Reading a minibinder's interface with a bacterial DUF4926 protein

The binder covers a patch of beta strands and neighboring loops on a bacterial DUF4926 domain-containing protein. This surface mixes exposed aromatic rings and valines with polar groups, including glutamates and a lysine.

Target sequence: MPELFDVVELTVDIPEHGLCAGMQGTIVHCHSGSYEAEFSNGAGETLDFLSLVPEQFIVVWRARTKSWVPLRERIAVLMDRLPEEAEREILDLAYILHARKHQSLTRRDAV

Starting minibinder, 83 residues: SFEETKQIYFQRLQALARYAAKNPGSEELRRNLRNTARDFVRWLHEQGFSDEDREEVVDLFRYDFERALSDADIRELIRLLDQ

Predicted structure:
């Protein structure tokens, strides 16, 4: 569950505010079922304050533990939001990446 | 790491302060800022911090919180930092 001071990352574009999936913001206020987030540039200047629903973002840094959310947990949250077809595409990619690792090890050992 | 977490706290406390300053009638937002700042001070004491770190945090509290919190609140945060 998102909490105050968590860093979040958009999972959707919000073109009316010039924001894209992958952009990061800070939760500055929590409501029932929605969250106010501040998005800033690399210089710390505020680009916007937005009200977001949980489906629009994932938590990437947790204030409670003061740590980054592991990539596996981020992937799991996104997988829960995806239809079966997209999950199959992710599995196919995982096989490709796994095969590349095996081929690299086999080529290295053959020398 | 300590430095990475410190920088996240800086950037995010600045965001909370800017938001509270835009909503000056909201005691809830001021309370959120105070509580998050106290959590940062507690974390700094748990980790240990240099005199240079102290100067940076005092500057954050005095200048970035100026529009969001009272002088009394800012002085209390600095007092807690110096405990």
């Amino acid at each position: 569950m998102p909490e105050l001071f968590d860093v979040v990352e958009l999972t959707v574009d919000i073109p009316e505010h010039g924001l894209c999936a992958g952009m990061q913001g800070t939760i500055v206020h929590c409501h029932s079922g929605s969250y106010e987030a501040e998005f800033s540039n690399g210089a710390g200047e505020t680009l916007d304050f937005l009200s977001l629903v949980p489906e629009q973002f994932i938590v990437v840094w947790r204030a409670r533990t003061k740590s980054w959310v592991p990539l596996r947990e981020r992937i799991a949250v996104l997988m829960d939001r995806l239809p079966e077809e997209a999950e199959r595409e992710i599995l196919d990619l995982a096989y490709i990446l796994h095969a590349r690792k095996h081929q690299s090890l086999t080529r290295r050992d053959a020398v | 790491s300590f430095e990475e977490t410190k920088q996240i706290y800086f950037q995010r406390l600045q965001a909370l302060a800017r938001y509270a300053a835009k909503n000056p009638g909201s005691e809830e937002l001021r309370r959120n800022l105070r509580n998050t700042a106290r959590d940062f001070v507690r974390w700094l004491h748990e980790q240990g911090f240099s005199d240079e770190d102290r100067e940076e945090v005092v500057d954050l509290f005095r200048y970035d919180f100026e529009r969001a919190l009272s002088d009394a609140d800012i002085r209390e945060l600095i007092r807690l930092l110096d405990q």

The binder's first helix runs from target W61, K66 and W68, across F5 and T26, to V28, H29, E38 and F49. Its second helix adds contacts with target L4, F5, H29 and K66. All the structures here are computed, so read every effect on binding as a prediction rather than a measurement. Each design makes one substitution in the first helix of the running best, which at first is the starting sequence.

Design 1. What E4I does, basically, is sharply reduce predicted binding. Binder E4 lies against target W68 and hydrogen bonds to it, while the isoleucine variant cannot be placed reliably. An isoleucine side chain cannot accept a hydrogen bond, which may explain the loss. E4 stays.

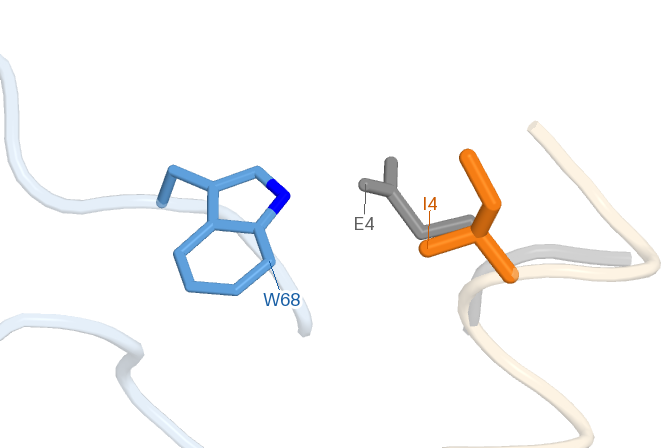
E4I beside target W68, with the old side chain in gray, the new one in orange and target residues in blue. Only one of the repeated predictions is pictured each time, with dashes for its possible hydrogen bonds; the discussion ignores those that don't recur across predictions.

Design 2. Flag on I8Q: a large predicted affinity loss. Binder I8 rests against target W61 and W68, and with glutamine there is no convincing bound arrangement. A polar amide is probably a poor replacement for branched hydrocarbon next to these indole rings. I8 is kept.

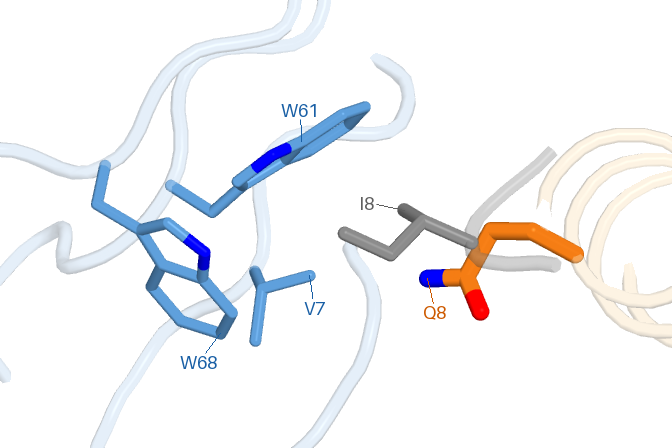
I8Q with target V7, W61 and W68.

Design 3. The modeled interface for Y19M is far worse than that of the running best. Binder Y19 spans target V28, H29, E36 and F49. The variant's placement is uncertain, but a flexible methionine presumably cannot cover that patch as a broad ring does. Tyrosine remains.

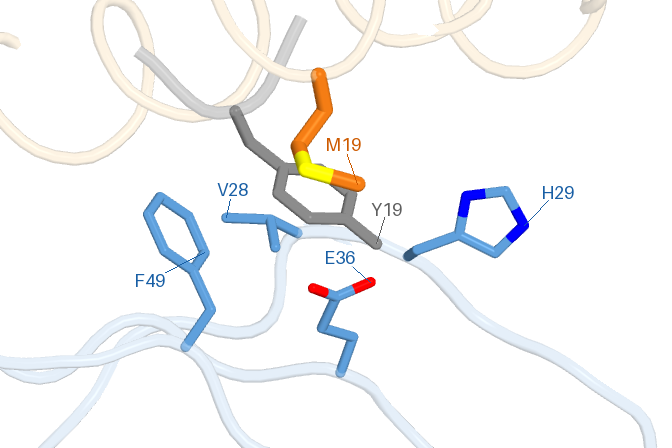
Y19M with target V28, H29, E36 and F49.

Design 4. Owing to R18A, the complex is expected to weaken. Binder R18 forms a salt bridge with target E38 and a hydrogen bond to the G44 backbone. A methyl group can supply neither, a plausible cause, although the variant gives no dependable structure to inspect. R18 stays.

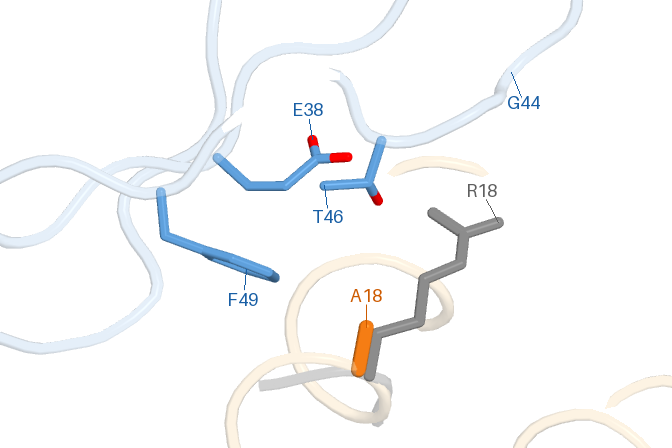
R18A with target E38, G44, T46 and F49.

Design 5. What Y19N does is cut predicted binding severely, leaving the binder without a well-defined position. Asparagine can hydrogen bond, as tyrosine can, but it is probably too small to replace the ring across target V28, H29, E36 and F49. The start remains the running best.

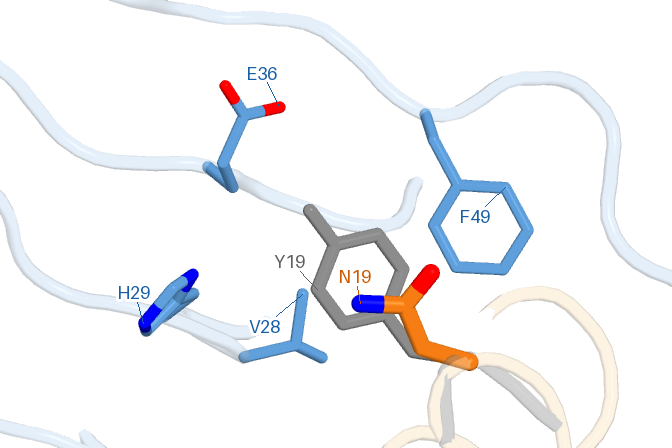
Y19N laid onto the earlier design's pose, with target V28, H29, E36 and F49.

Design 6. Flag on Y9Q: a large predicted affinity gain. Binder Y9 touches target F5 and K66. Glutamine keeps both partners, reaches target W61 and adds a hydrogen bond to K66. A slim, flexible polar side chain seems to suit the space beside this lysine better than a bulky ring. Y9Q is carried forward in the new running best.

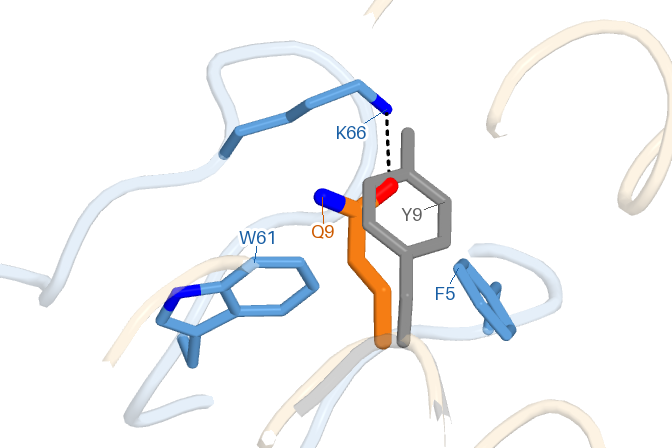
Y9Q with target F5, W61 and K66.

Design 7. With R18W, the computed interface falls far below that of the running best. Here binder R18 pairs with target E38 and hydrogen bonds to T46. Tryptophan yields no trustworthy pose, and its rigid, neutral ring probably cannot stand in for a long, positively charged side chain. The substitution is dropped.

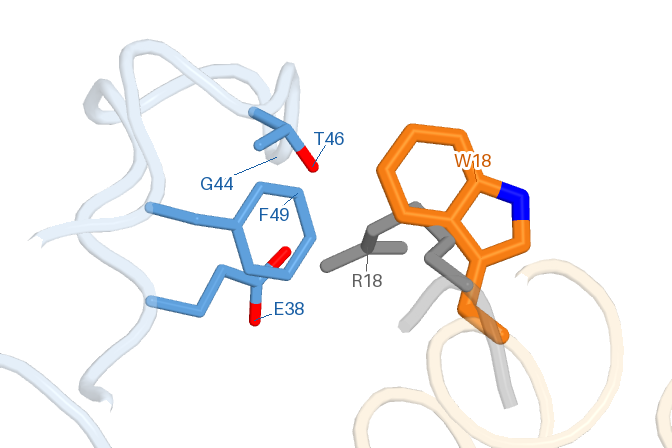
R18W with target E38, G44, T46 and F49.

Design 8. Owing to R12S, the complex is predicted to strengthen. Binder R12 touches target F5, V7 and T26, hydrogen bonding to the last, whereas serine touches only F5. Binder T5 picks up target K66, but binder Q9, A15 and D39 lose their links to target W61, T26 and K66, respectively. This thinner set of contacts does not explain the gain, though a small residue may let the helix sit with less strain. The running best is now Y9Q+R12S.

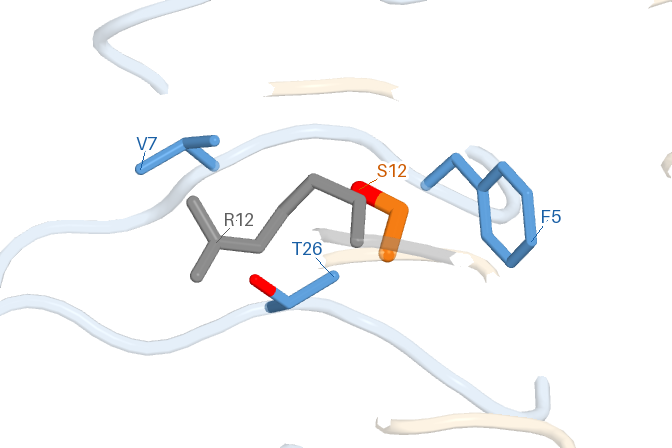
R12S with target F5, V7 and T26.

Design 9. What I8R does, basically, is take away much of the predicted binding. Arginine keeps isoleucine's contact with target W61 but trades W68 for V7, while binder A15 regains target T26. The likely cost is a charged group where compact hydrocarbon fits against both tryptophans. I8 stays.

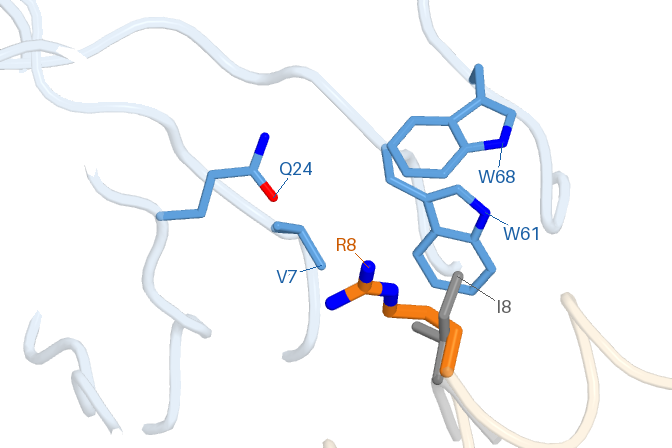
I8R with target V7, Q24, W61 and W68.

Design 10. Flag on A15L: a steep drop in expected affinity. Binder A15 sits against target E38, and the leucine version has no reliable docked position. Where a methyl group already reaches the target, a larger side chain may simply lack room. Alanine is retained.

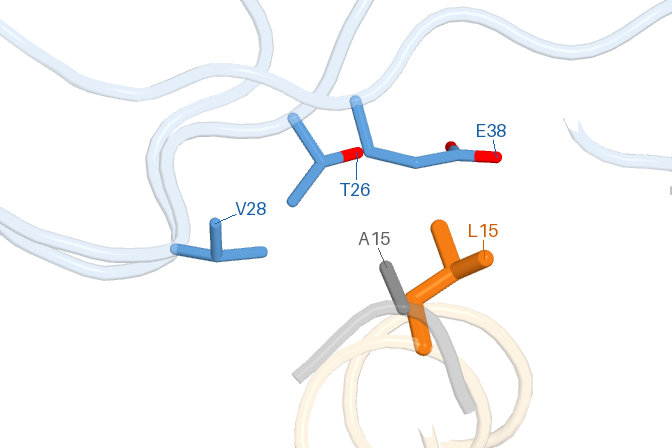
A15L with target T26, V28 and E38.

Design 11. The predicted interface for Y19Q is worse than that of the running best. Glutamine keeps target V28 and gains F5, but gives up H29, E36 and F49, and the binder shifts. Among the changes farther along the helix, binder T5 replaces E4 as the hydrogen bond partner of target W68, and binder T5 and Q9 both leave target K66. This suggests the tyrosine helps set the position of the whole helix. Y19 stays.

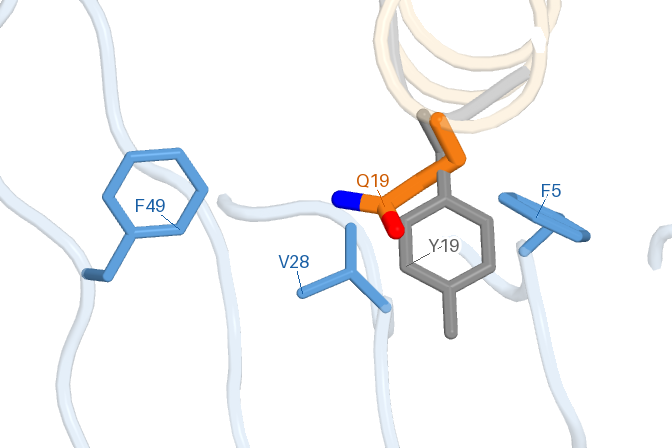
Y19Q with the old binder laid onto the new pose, showing target F5, V28 and F49.

Design 12. With Q9E, the modeled complex stays about as strong as before. Binder Q9's contact with target K66 becomes a salt bridge. Ion pairs near a surface often earn little, because the attraction is offset by stripping water from the charges, and that may apply here. The running best keeps Q9.

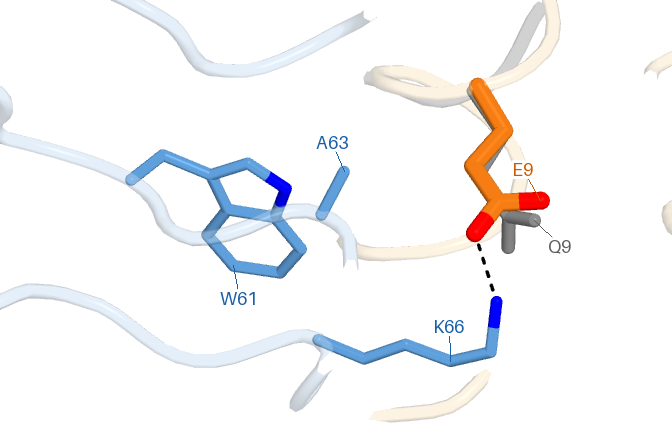
Q9E with target W61, A63 and K66.

Design 13. What Y19R does is greatly reduce predicted binding. Arginine retains target V28, E36 and F49 and forms a salt bridge with E36, but loses H29. Binder Q9 also gains target F5 and W61, and binder S12 hydrogen bonds to target T26. These additions apparently cannot make up for the missing aromatic ring, and Y19 is kept.

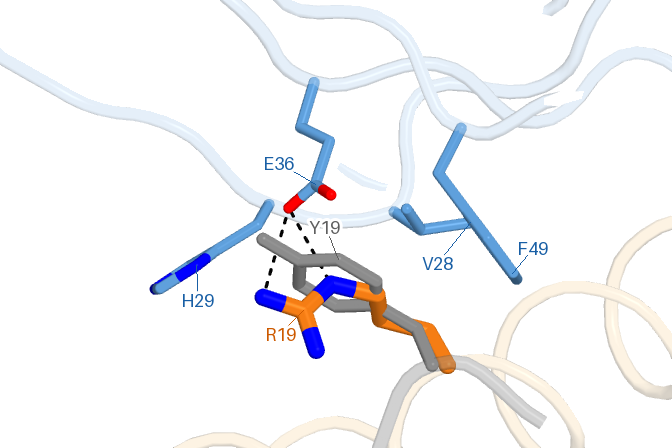
Y19R with target V28, H29, E36 and F49.

Design 14. Flag on L13P: a major predicted affinity loss. Binder L13 leans on target F5, and no credible complex emerges with proline. Proline lacks the backbone NH needed for helical hydrogen bonding, so it probably distorts the helix as well as removing a hydrophobic contact. L13 remains.

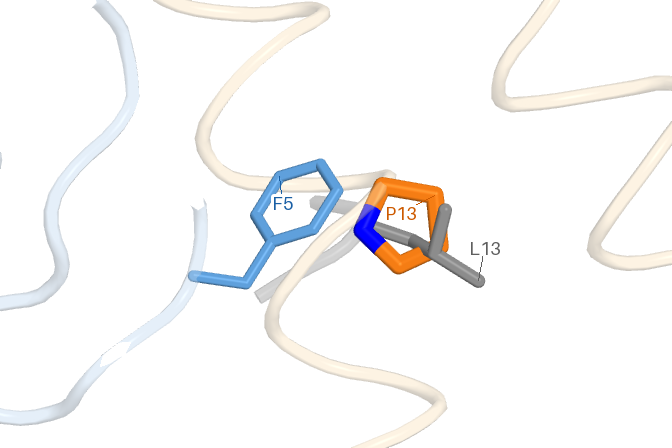
L13P beside target F5.

Design 15. For R18Y, the computed interface is poorer than that of the running best. Tyrosine lies against target T46 and F49, giving up arginine's salt bridge to E38 and its hydrogen bonds to T46 and the G44 backbone. Binder Q9 and S12 gain contacts, while binder T5 loses target K66. Ring packing seems an incomplete replacement for that polar network, and R18 stays.

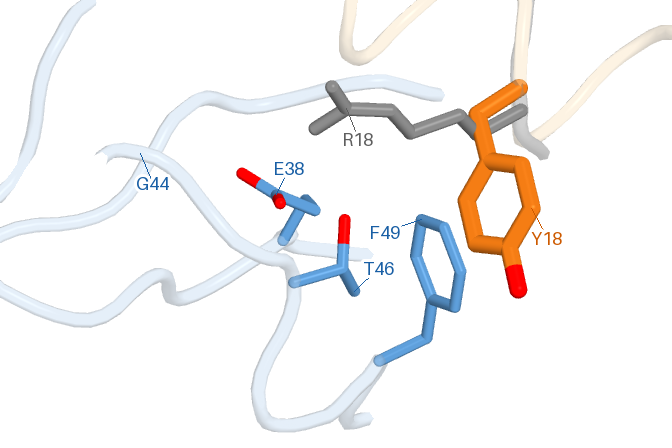
R18Y with target E38, G44, T46 and F49.

Design 16. Owing to A15M, the complex is predicted to weaken greatly. Methionine keeps alanine's contact with target E38 and adds T26, so the contacts alone do not account for the loss. Taken with A15L, the result suggests crowding where the helix comes close to the strands. A15 is kept.

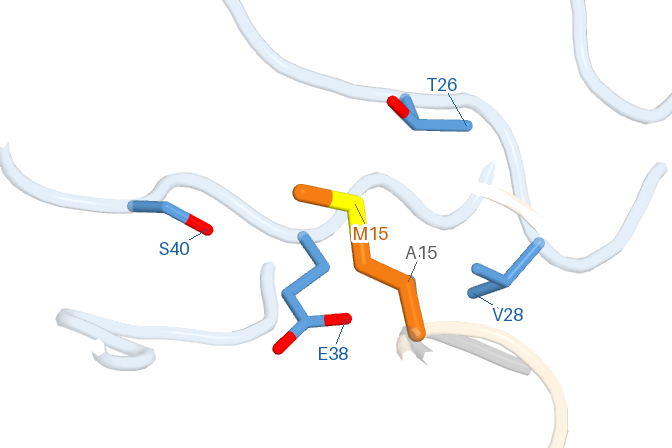
A15M with target T26, V28, E38 and S40.

Design 17. What S12Q does, basically, is lower predicted binding by a wide margin. Where serine touches only target F5, glutamine also reaches T26 and W61 and hydrogen bonds to the F5 backbone. Target K66 gains a hydrogen bond with binder Q9 and a salt bridge with binder D39. None of this explains the drop, though fitting an amide here may cost more than it returns. S12 stays.

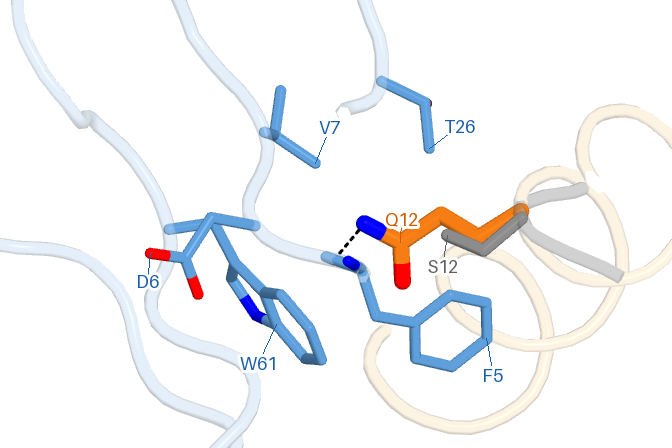
S12Q with target F5, D6, V7, T26 and W61.

Design 18. Flag on Q9M: a predicted affinity loss. Methionine adds target F5 and W61 to glutamine's K66 contact, and binder A15 and D39 regain target T26 and K66, respectively. However, binder T5 leaves K66, and binder R18 loses its hydrogen bond to target G44. Those losses may matter, or the lysine may prefer a polar neighbor. The substitution is not kept.

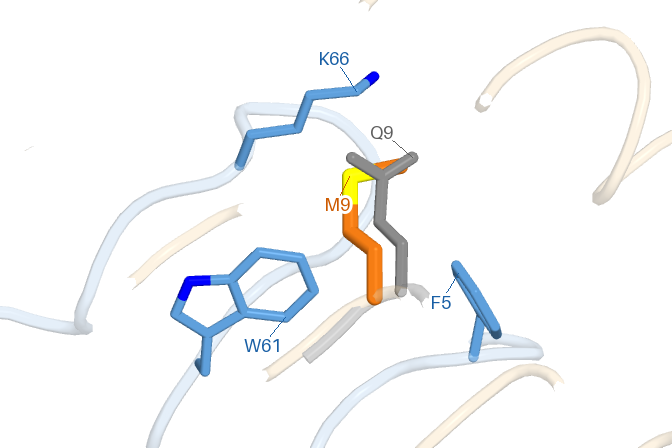
Q9M with target F5, W61 and K66.

Design 19. The modeled interface for I8A is far worse than that of the running best, and the binder's placement becomes uncertain. Alanine is nonpolar, but probably too short to fill the space isoleucine occupies against target W61 and W68. I8 remains.

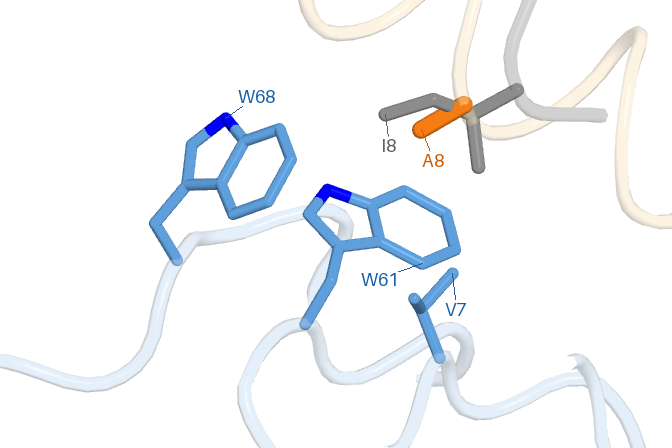
I8A with target V7, W61 and W68.

The best design overall is Y9Q+R12S, which has a confidently modeled interface and is predicted to bind far better than the start.

Final sequence: SFEETKQIQFQSLQALARYAAKNPGSEELRRNLRNTARDFVRWLHEQGFSDEDREEVVDLFRYDFERALSDADIRELIRLLDQ

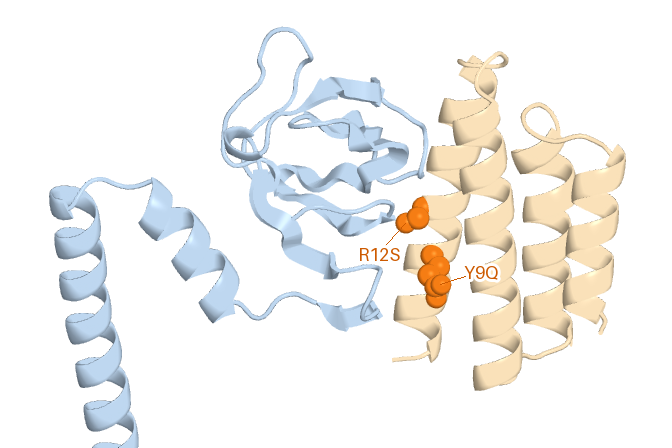
The whole final complex, with the target in pale blue, the binder in pale orange and the Y9Q+R12S side chains as orange spheres.

For this target, the predictions favor a helix anchored at both ends of its binding face. At one end, binder I8 supplies a sizable hydrophobic group for target W61 and W68, and binder E4 supplies a hydrogen bond acceptor for W68. At the other, binder R18 brings positive charge to target E38 and hydrogen bond donors to G44 and T46, while binder Y19 lays an aromatic ring across target V28, H29, E36 and F49. Every replacement tried at these positions lowers predicted binding.

Between the anchors, the models prefer glutamine or glutamate at binder position 9 beside target K66, and small residues at binder positions 12 and 15, with serine facing target F5 and alanine facing target E38. Binder L13 also covers F5, though its only comparison is with proline. The predictions argue against proline within this helix, tyrosine or methionine at position 9, and longer side chains at 12 or 15, even when they add contacts.